The starting design is a nanobody (VHH) modeled against a DUF3540 domain-containing protein from Myxococcota. Residues are numbered sequentially along each chain, not by an antibody scheme.

Target: MSDSSASSEGARGAHLAWAKGGTAELVSLADDAIVLRSTTPAPPGARLEATFEGRAVKIKSHGTHKEADGSFTLKGRLVDANRELRDALARVAQGVG

Starting design: QVQLQESGGGLVQAGGSLRLSCAASGTISGFAFVGWYRQAPGKERELVAGIFKGGIILYADSVKSRFTISRDNAKNTVYLQMNSLKPEDTAVYYCAAFLSLTDDNTYWGQGTQVTVSS

In silico complex, binder last:
């Protein structure tokens, strides 16, 4: 019987899953300002929903920049984030950067 | 450089309909995103509806099923059909065209007032 609670090291906890499909990796977080590397684009002003470690994440998009590898750098603002979510994202952001 | 001009706003009773038009002075079919935003007094400007370059359409949850965005590339015009209007839809409506999906290369119209009375 394998251990069903497999631990992911470091950077695996940086992933967000978009509600409408696709994923993103956390690049940075400063206060409510969040930067993500996303598999999908978003226009400025869009309200985006994701999950991070089972927690709901709401982001108001400030737009995306398409990167040479086809991914998108998304800048946005956390909306209605509680302290536990902010702390969890902040810990992961420091680990990646 | 592109200029955008909105038309079709006005006063309408709740439950009514309006059709907004946004005429562009040049080609916008190649822009990454074109669409409609609105701003009520004291509130942030919010996305209402838009069309990605590839044709995918995005609606704000608050207007989904009531509003329909479309465009006519030959006329460089974007439309917003607004049905079942509510007082909460009262705002200045702005047409926007984004050359890229960032704030930096964005063209905005002057806005058209939509007022929905009960």
């Amino acid at each position: 019987m394998s251990d069903s609670s497999a631990s992911s090291e470091g950077a695996r906890g940086a992933h967000l899953a978009w509600a409408k499909g696709g994923t993103a990796e956390l690049v940075s977080l400063a206060d409510d300002a969040i930067v993500l590397r996303s598999t999908t684009p978003a226009p400025p002003g869009a309200r985006l929903e994701a999950t991070f470690e089972g927690r709901a994440v709401k982001i108001k998009s400030h737009g995306t920049h398409k990167e040479a590898d086809g991914s998108f750098t998304l800048k946005g603002r956390l909306v209605d984030a509680n302290r536990e979510l902010r702390d969890a994202l902040a810990r992961v952001a420091q680990g990646v950067g | 450089q592109v200029q955008l001009q909105e038309s079709g706003g006005g006063l309408v009773q709740a439950g009514g309909s309006l059709r907004l038009s946004c005429a562009a002075s040049g080609t916008i079919s190649g822009f990454a995103f074109v669409g409609w935003y609105r701003q009520a007094p004291g509130k942030e400007r919010e996305l209402v509806a838009g069309i990605f370059k590839g044709g995918i359409i995005l609606y704000a949850d608050s207007v989904k099923s009531r509003f329909t965005i479309s465009r006519d590339n030959a006329k460089n015009t974007v439309y917003l059909q607004m049905n079942s209007l509510k007082p909460e839809d009262t705002a200045v409506y702005y047409c926007a065209a984004f050359l890229s999906l960032t704030d930096d290369n964005t063209y905005w119209g002057q806005g058209t007032q939509v007022t929905v009375s009960s």

The nanobody sits over a proline-rich target loop, P41 to P44. Its F33, F52 and L58 gather around target P43, while F98 rests on P44 and Y37 hydrogen-bonds to that proline's backbone. In CDR3, L101 lies against target P41, P43 and T64 and pairs its backbone with that of T64. From the framework, E44 forms salt bridges with target K60 and R77, R45 makes a backbone hydrogen bond to K60, and L47 touches target A46.

All structures here are models, so every change in binding is a prediction rather than a measurement. Each mutant is built on and compared with the reference, the best design up to that point.

## Mutant 1: F52L and L101N

With F52L in CDR2 and L101N in CDR3, computed binding goes down sharply. Both original side chains cover target P43, and the mutant cannot be placed reliably. A smaller leucine and a polar asparagine probably make a poorer cover for the proline ring, though their effects cannot be separated.

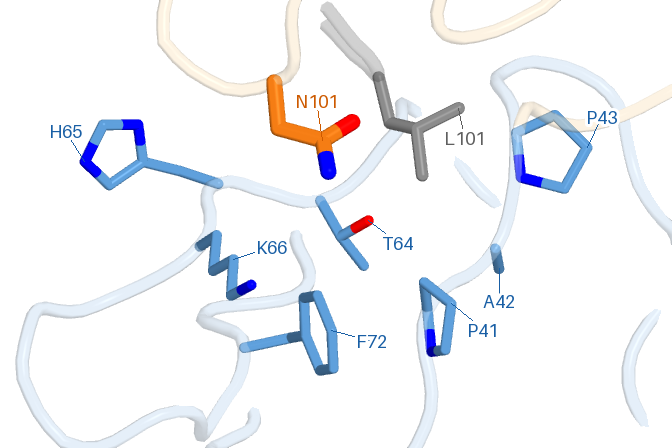
L101N near target P41, P43 and T64, with the mutant laid onto the earlier pose, the old side chain gray, the new one orange and target residues blue. The close-ups each come from a single predicted structure, whose polar contacts are dashed; the discussion ignores those that don't recur across predictions.

## Mutant 2: D103P

The CDR3 substitution D103P makes computed binding go up. Aspartate and proline alike only graze target P44 and H62, and binder L101 stops packing against T64, so the contacts do not explain the gain. Proline restricts the backbone and may steady this version of the loop. The mutant becomes the reference.

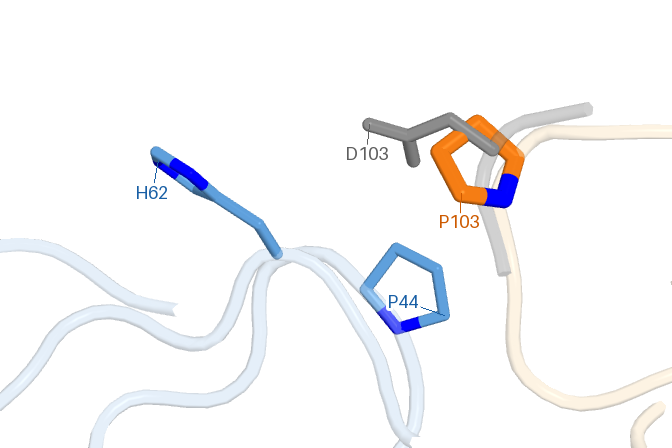
D103P beside target P44 and H62.

## Mutant 3: F33A

Computed binding goes down steeply with F33A in CDR1. The phenylalanine lies against target P43, and with only a methyl group in its place the model finds no dependable pose. Aromatic faces pair well with proline rings, and this lone substitution suggests that the pairing anchors the interface.

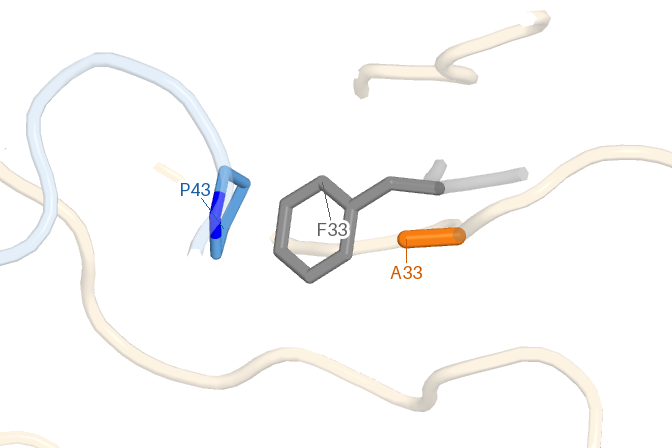
F33A next to target P43.

## Mutant 4: Y59D and S100T

Y59D in CDR2 and S100T in CDR3 together send computed binding up. Where the tyrosine merely brushes target K20, D59 makes a backbone hydrogen bond to it, and its negative charge should suit a nearby lysine. Neither residue at binder position 100 holds a steady contact, but P103 now settles against target P44. Either substitution could contribute, and both enter the reference.

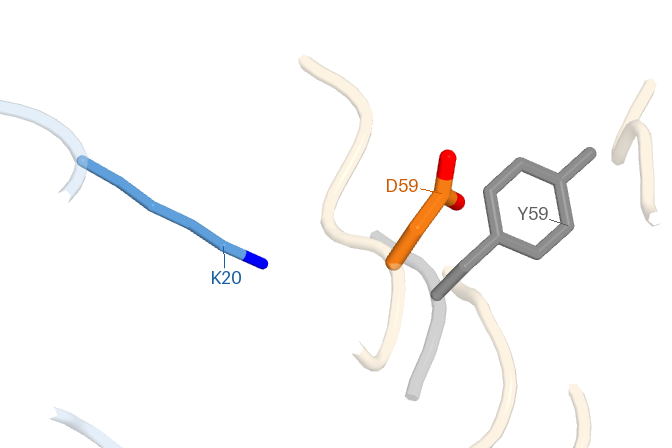
Y59D beside target K20.

## Mutant 5: K53R and P103D

When K53R in CDR2 accompanies the reversion P103D, computed binding goes down. Binder position 53 makes no lasting contact with either side chain. At 103, proline's packing against target P44 gives way to a glancing touch on P44 and H62. That fits the earlier preference for proline, although the arginine may share responsibility.

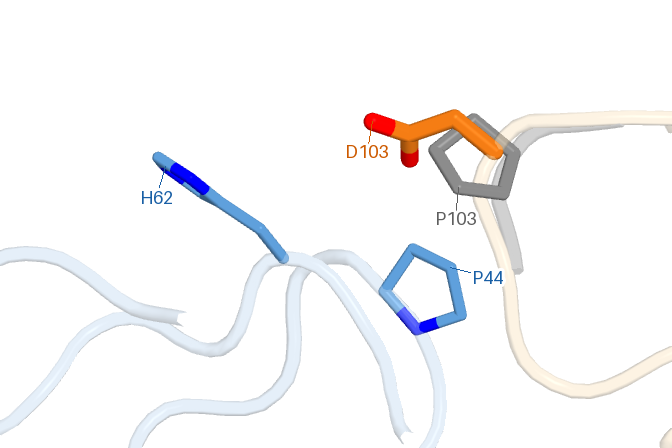
P103D near target P44 and H62.

## Mutant 6: T102Y

On its own, T102Y in CDR3 takes computed binding down. The threonine scarcely meets target P44 and T64, whereas the tyrosine packs against H65. The new contact does not account for the loss; perhaps this loop accommodates the large ring only at some cost.

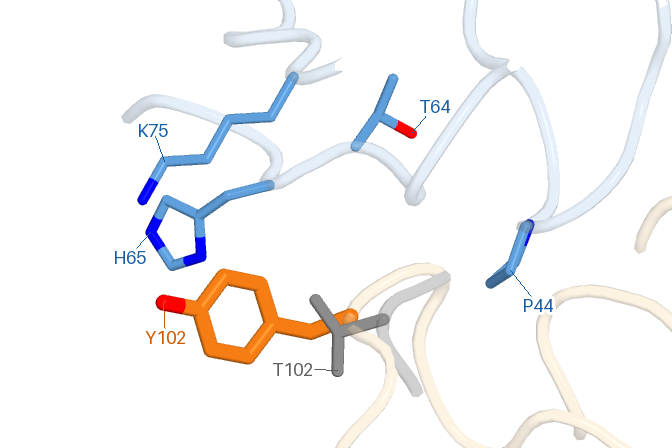
T102Y among target P44, T64, H65 and K75.

## Mutant 7: K53R, T102Y and P103D

Combining K53R, T102Y and P103D drives computed binding far down. Y102 lies against target T64 and H65 and hydrogen-bonds to H65, D103 keeps the packing on P44, and R53 finds no steady partner. These contacts look favorable and leave the drop unexplained. The reference still has T102 and P103.

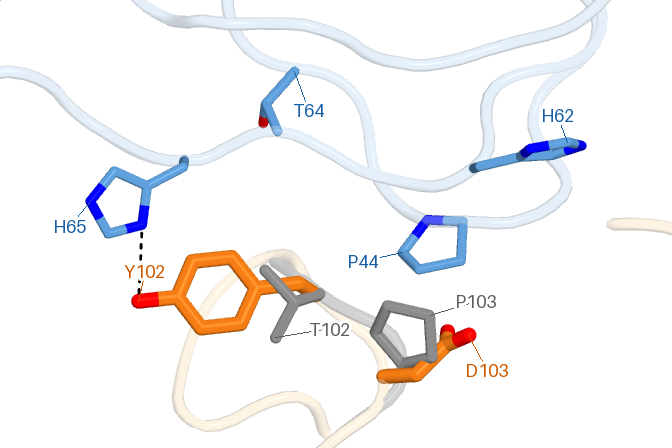
T102Y and P103D with target P44, H62, T64 and H65.

## Mutant 8: L101G and T102Y

The pair L101G and T102Y sends computed binding a long way down. Glycine removes the side chain that covers target P41 and P43, and no trustworthy pose emerges. Since T102Y alone retains a pose, the leucine appears to be needed in this loop, which has proline at 103.

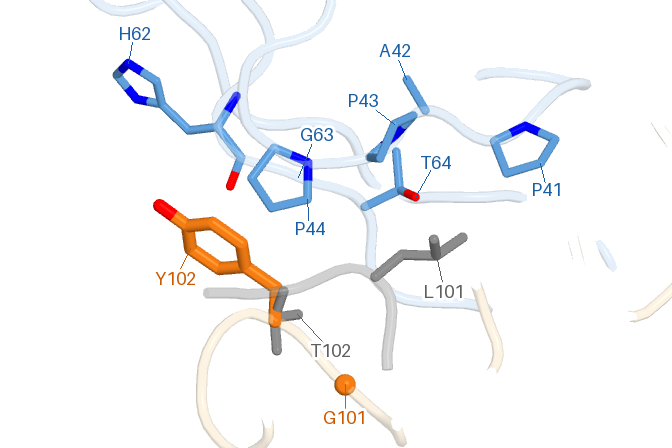
L101G and T102Y, laid onto the earlier pose, near target P41 to P44 and H62 to T64.

## Mutant 9: F52I and T102N

For F52I with T102N, computed binding goes down heavily. I52 still packs against target P41 and P43, and N102, like the threonine, makes only faint contact. Binder F98 gains contact with P43 and L101 with A42, but the framework loses ground: the salt bridges from binder E44 to target R77 and from binder E46 to target R47 disappear, as does the hydrogen bond from binder R45 to K60. A branched side chain replacing a flat ring may seat the nanobody differently, though T102N could also be involved.

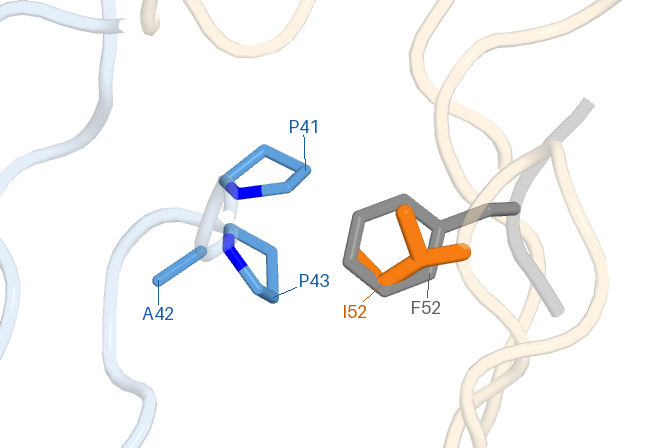
F52I against target P41, A42 and P43.

## Mutant 10: L101G, T102Y and P103D

With L101G, T102Y and P103D together, computed binding goes up. The pose shifts, and CDR3 engages the target strand running from H62 to H65. G101 gives up the leucine's packing and backbone pairing. Y102 now lies across target G63, T64, H65 and K75, hydrogen-bonding to the backbones of H65 and T73. D103 packs against P44 and H62, pairs backbone to backbone with H62 and makes a further hydrogen bond to it. Binder F52 also reaches A42.

The framework bonds lost in mutant 9 are lost here too, so they seem dispensable when CDR3 compensates. Only P103D separates this design from mutant 8, which shows that aspartate matters in this setting. Unlike proline, it has a backbone NH to offer a strand, and glycine may supply the flexibility to bring it into line. All three substitutions pass into the reference.

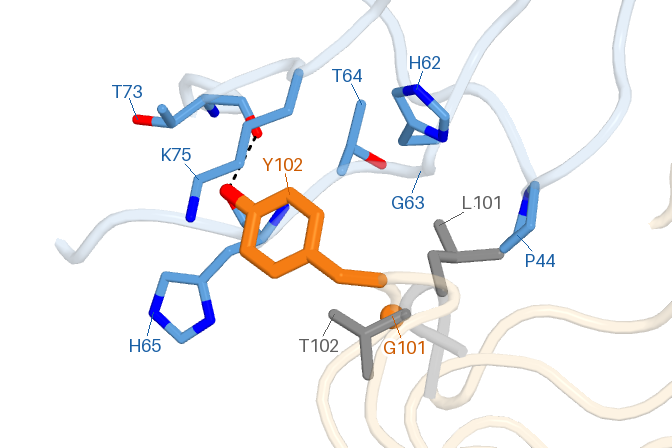
T102Y and L101G with target P44, H62 to H65, T73 and K75.

## Mutant 11: F98V, T100R and G101D

Computed binding goes down markedly with F98V, T100R and G101D, all in CDR3. V98 still meets target P44, while R100 loses the threonine's light touch on T64 and H65. D101 packs against those residues and hydrogen-bonds to H65, and binder L47 gains contact with P43. The added contacts do not explain the result. Less cover for P44, a stiffer position 101 or a positive charge near a lysine-rich surface could each contribute.

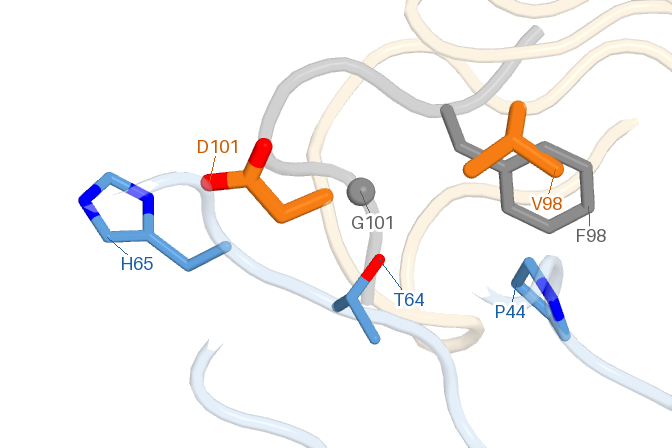
G101D and F98V near target P44, T64 and H65.

## Mutant 12: G54D and L99P

G54D in CDR2 and L99P in CDR3 move computed binding up. The glycine has no steady partner, but D54 forms a salt bridge with target K66. Binder position 99 stays clear of the target, so any effect of proline is probably on loop shape. The charge pair is the visible explanation, although it is not tested alone. Both substitutions are carried forward.

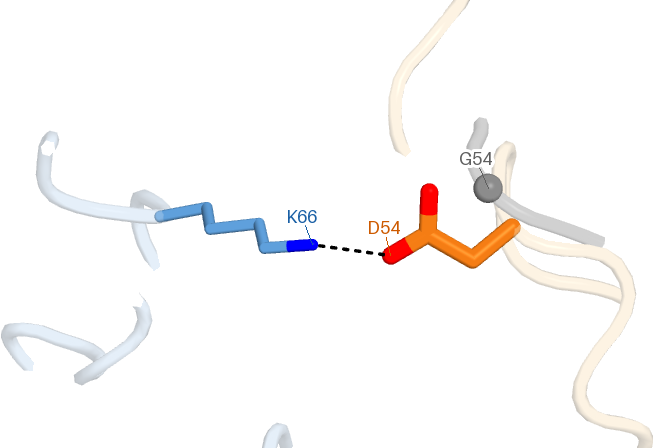
G54D beside target K66.

## Mutant 13: T106G

After T106G in CDR3, computed binding goes down. Neither residue holds a contact with the target, yet the salt bridge between binder D54 and target K66 disappears. The effect seems indirect: glycine may loosen the base of CDR3 and alter how the nanobody sits.

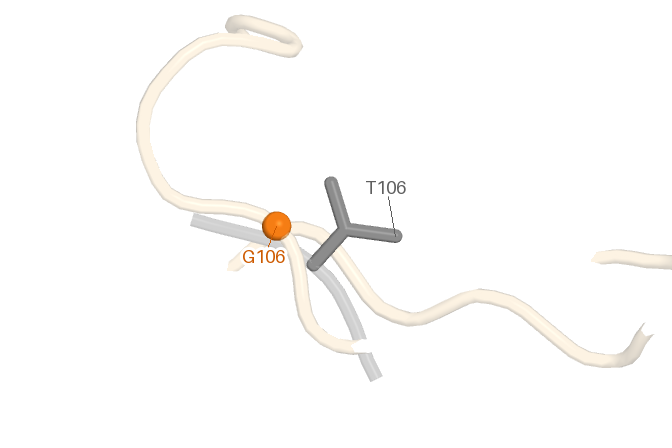
T106G, with no target residue close enough to be drawn.

## Mutant 14: F52V, G101Y and Y102E

F52V, G101Y and Y102E bring computed binding down a great deal. The mutant has no reliable pose. It removes the ring covering target P41 to P43, puts bulk at the flexible glycine and replaces the tyrosine that spans the target strand. Any of these could be damaging, and an aromatic ring at 101 does not rescue the combination.

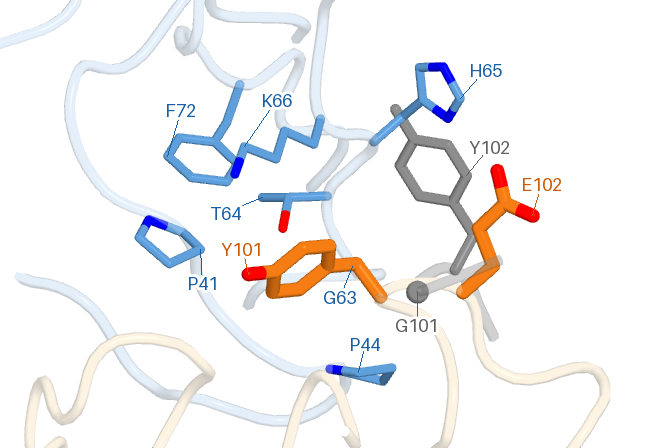
Y102E and G101Y near target P41, P44 and G63 to K66.

## Mutant 15: V34M, I56G and D103P

With V34M in CDR1, I56G in CDR2 and D103P, computed binding goes far down. No convincing pose remains. Binder V34 and I56 have no steady target contacts, though they may support their loops. Proline, helpful in mutant 2, now displaces an aspartate hydrogen-bonded to target H62. That is a plausible cause, consistent with mutant 8, but it is not isolated here.

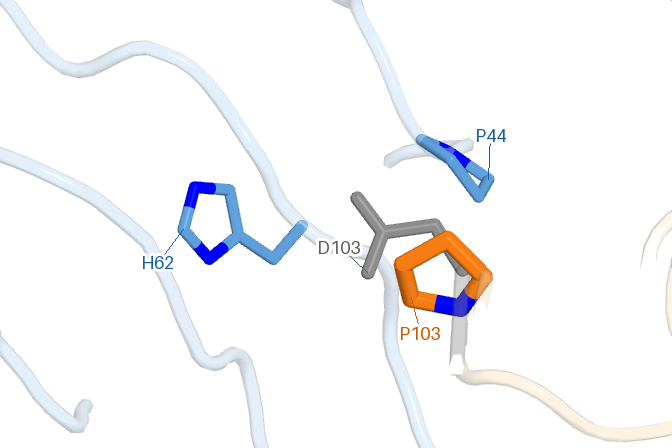
D103P next to target P44 and H62.

## Mutant 16: G101R and Y102R

Introducing G101R and Y102R sends computed binding steeply down. The complex can no longer be modeled with confidence. The tyrosine's packing and hydrogen bonding are given up, and long cationic side chains enter a region near target K66 and K75. Crowding and charge repulsion are both reasonable suspects.

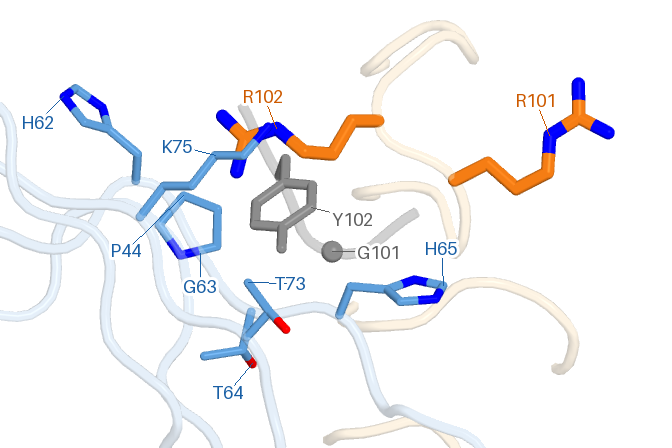
Y102R and G101R, laid onto the earlier pose, near target P44, H62 to H65, T73 and K75.

## Mutant 17: Y102N and D103S

Computed binding goes down substantially with Y102N and D103S. The pose shifts: N102 contacts target H65 and K66 and hydrogen-bonds to H65, but misses T73 and K75. S103 stays on P44 and moves its hydrogen bonding from H62 to T64, which G101 also bonds to. Binder L47 gains packing on target G45 and A46, while F52 leaves P41 and A42 and binder E44 loses its salt bridge with target R47. The small polar residues find partners, but apparently in a less favorable register.

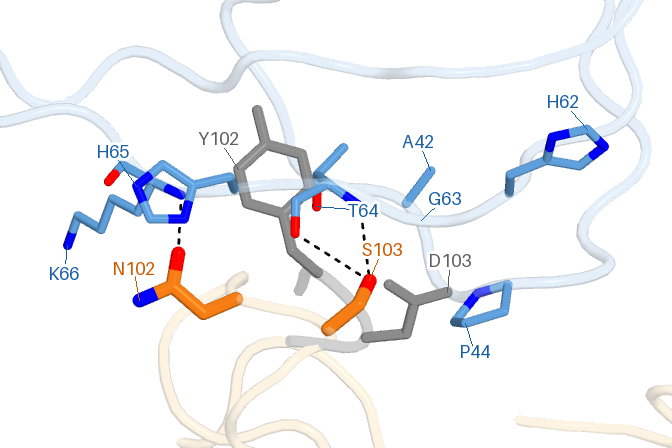
Y102N and D103S near target P44 and H62 to K66, with the old binder laid onto the new pose.

## Mutant 18: F52Y, D54N and F98I

Under F52Y, D54N and F98I, computed binding goes down severely. The model yields no dependable pose. The substitutions add a hydroxyl to the ring over target P41 to P43, remove the charge that pairs with K66 and take the aromatic face off P44. Each is chemically modest, and their shares of the loss are unknown.

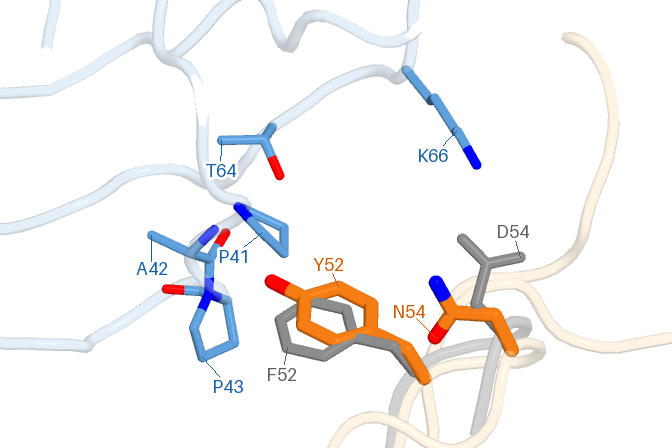
F52Y and D54N, laid onto the earlier pose, near target P41 to P43, T64 and K66.

## The resulting design

The best design overall is mutant 12, with computed binding far above the start and a confidently modeled interface. It carries G54D, Y59D, L99P, S100T, L101G and T102Y, with position 103 back at its original aspartate.

Final design: QVQLQESGGGLVQAGGSLRLSCAASGTISGFAFVGWYRQAPGKERELVAGIFKDGIILDADSVKSRFTISRDNAKNTVYLQMNSLKPEDTAVYYCAAFPTGYDDNTYWGQGTQVTVSS

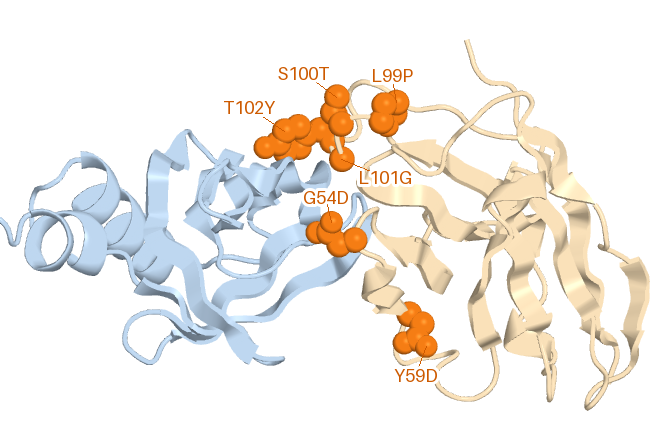
The whole final complex, with the target pale blue, the binder pale orange and side chains that differ from the start as orange spheres.

The predictions favor an aromatic and hydrophobic cover for the target's proline loop: binder F33, F52 and L58 on P43, and Y37 and F98 on P44. The evidence is cleanest for F33. Every mutant replacing F52 or F98 fares much worse, but always alongside other substitutions.

Along the target strand from H62 to H65, they favor a flexible glycine at binder 101, a tyrosine at 102 for broad packing and hydrogen bonds, and an aspartate at 103 to pair with H62. These work as a set, since the partial combinations tried lower computed binding. Around this core, acidic side chains suit the target's basic residues, with binder D54 meeting K66, D61 meeting K20, and E44 meeting target R47 and K60.

The models argue against trimming the aromatic cover, adding arginines at 100 to 102, placing proline at 103 alongside G101 and Y102, or putting glycine at 106, even though that position makes no steady contact with the target.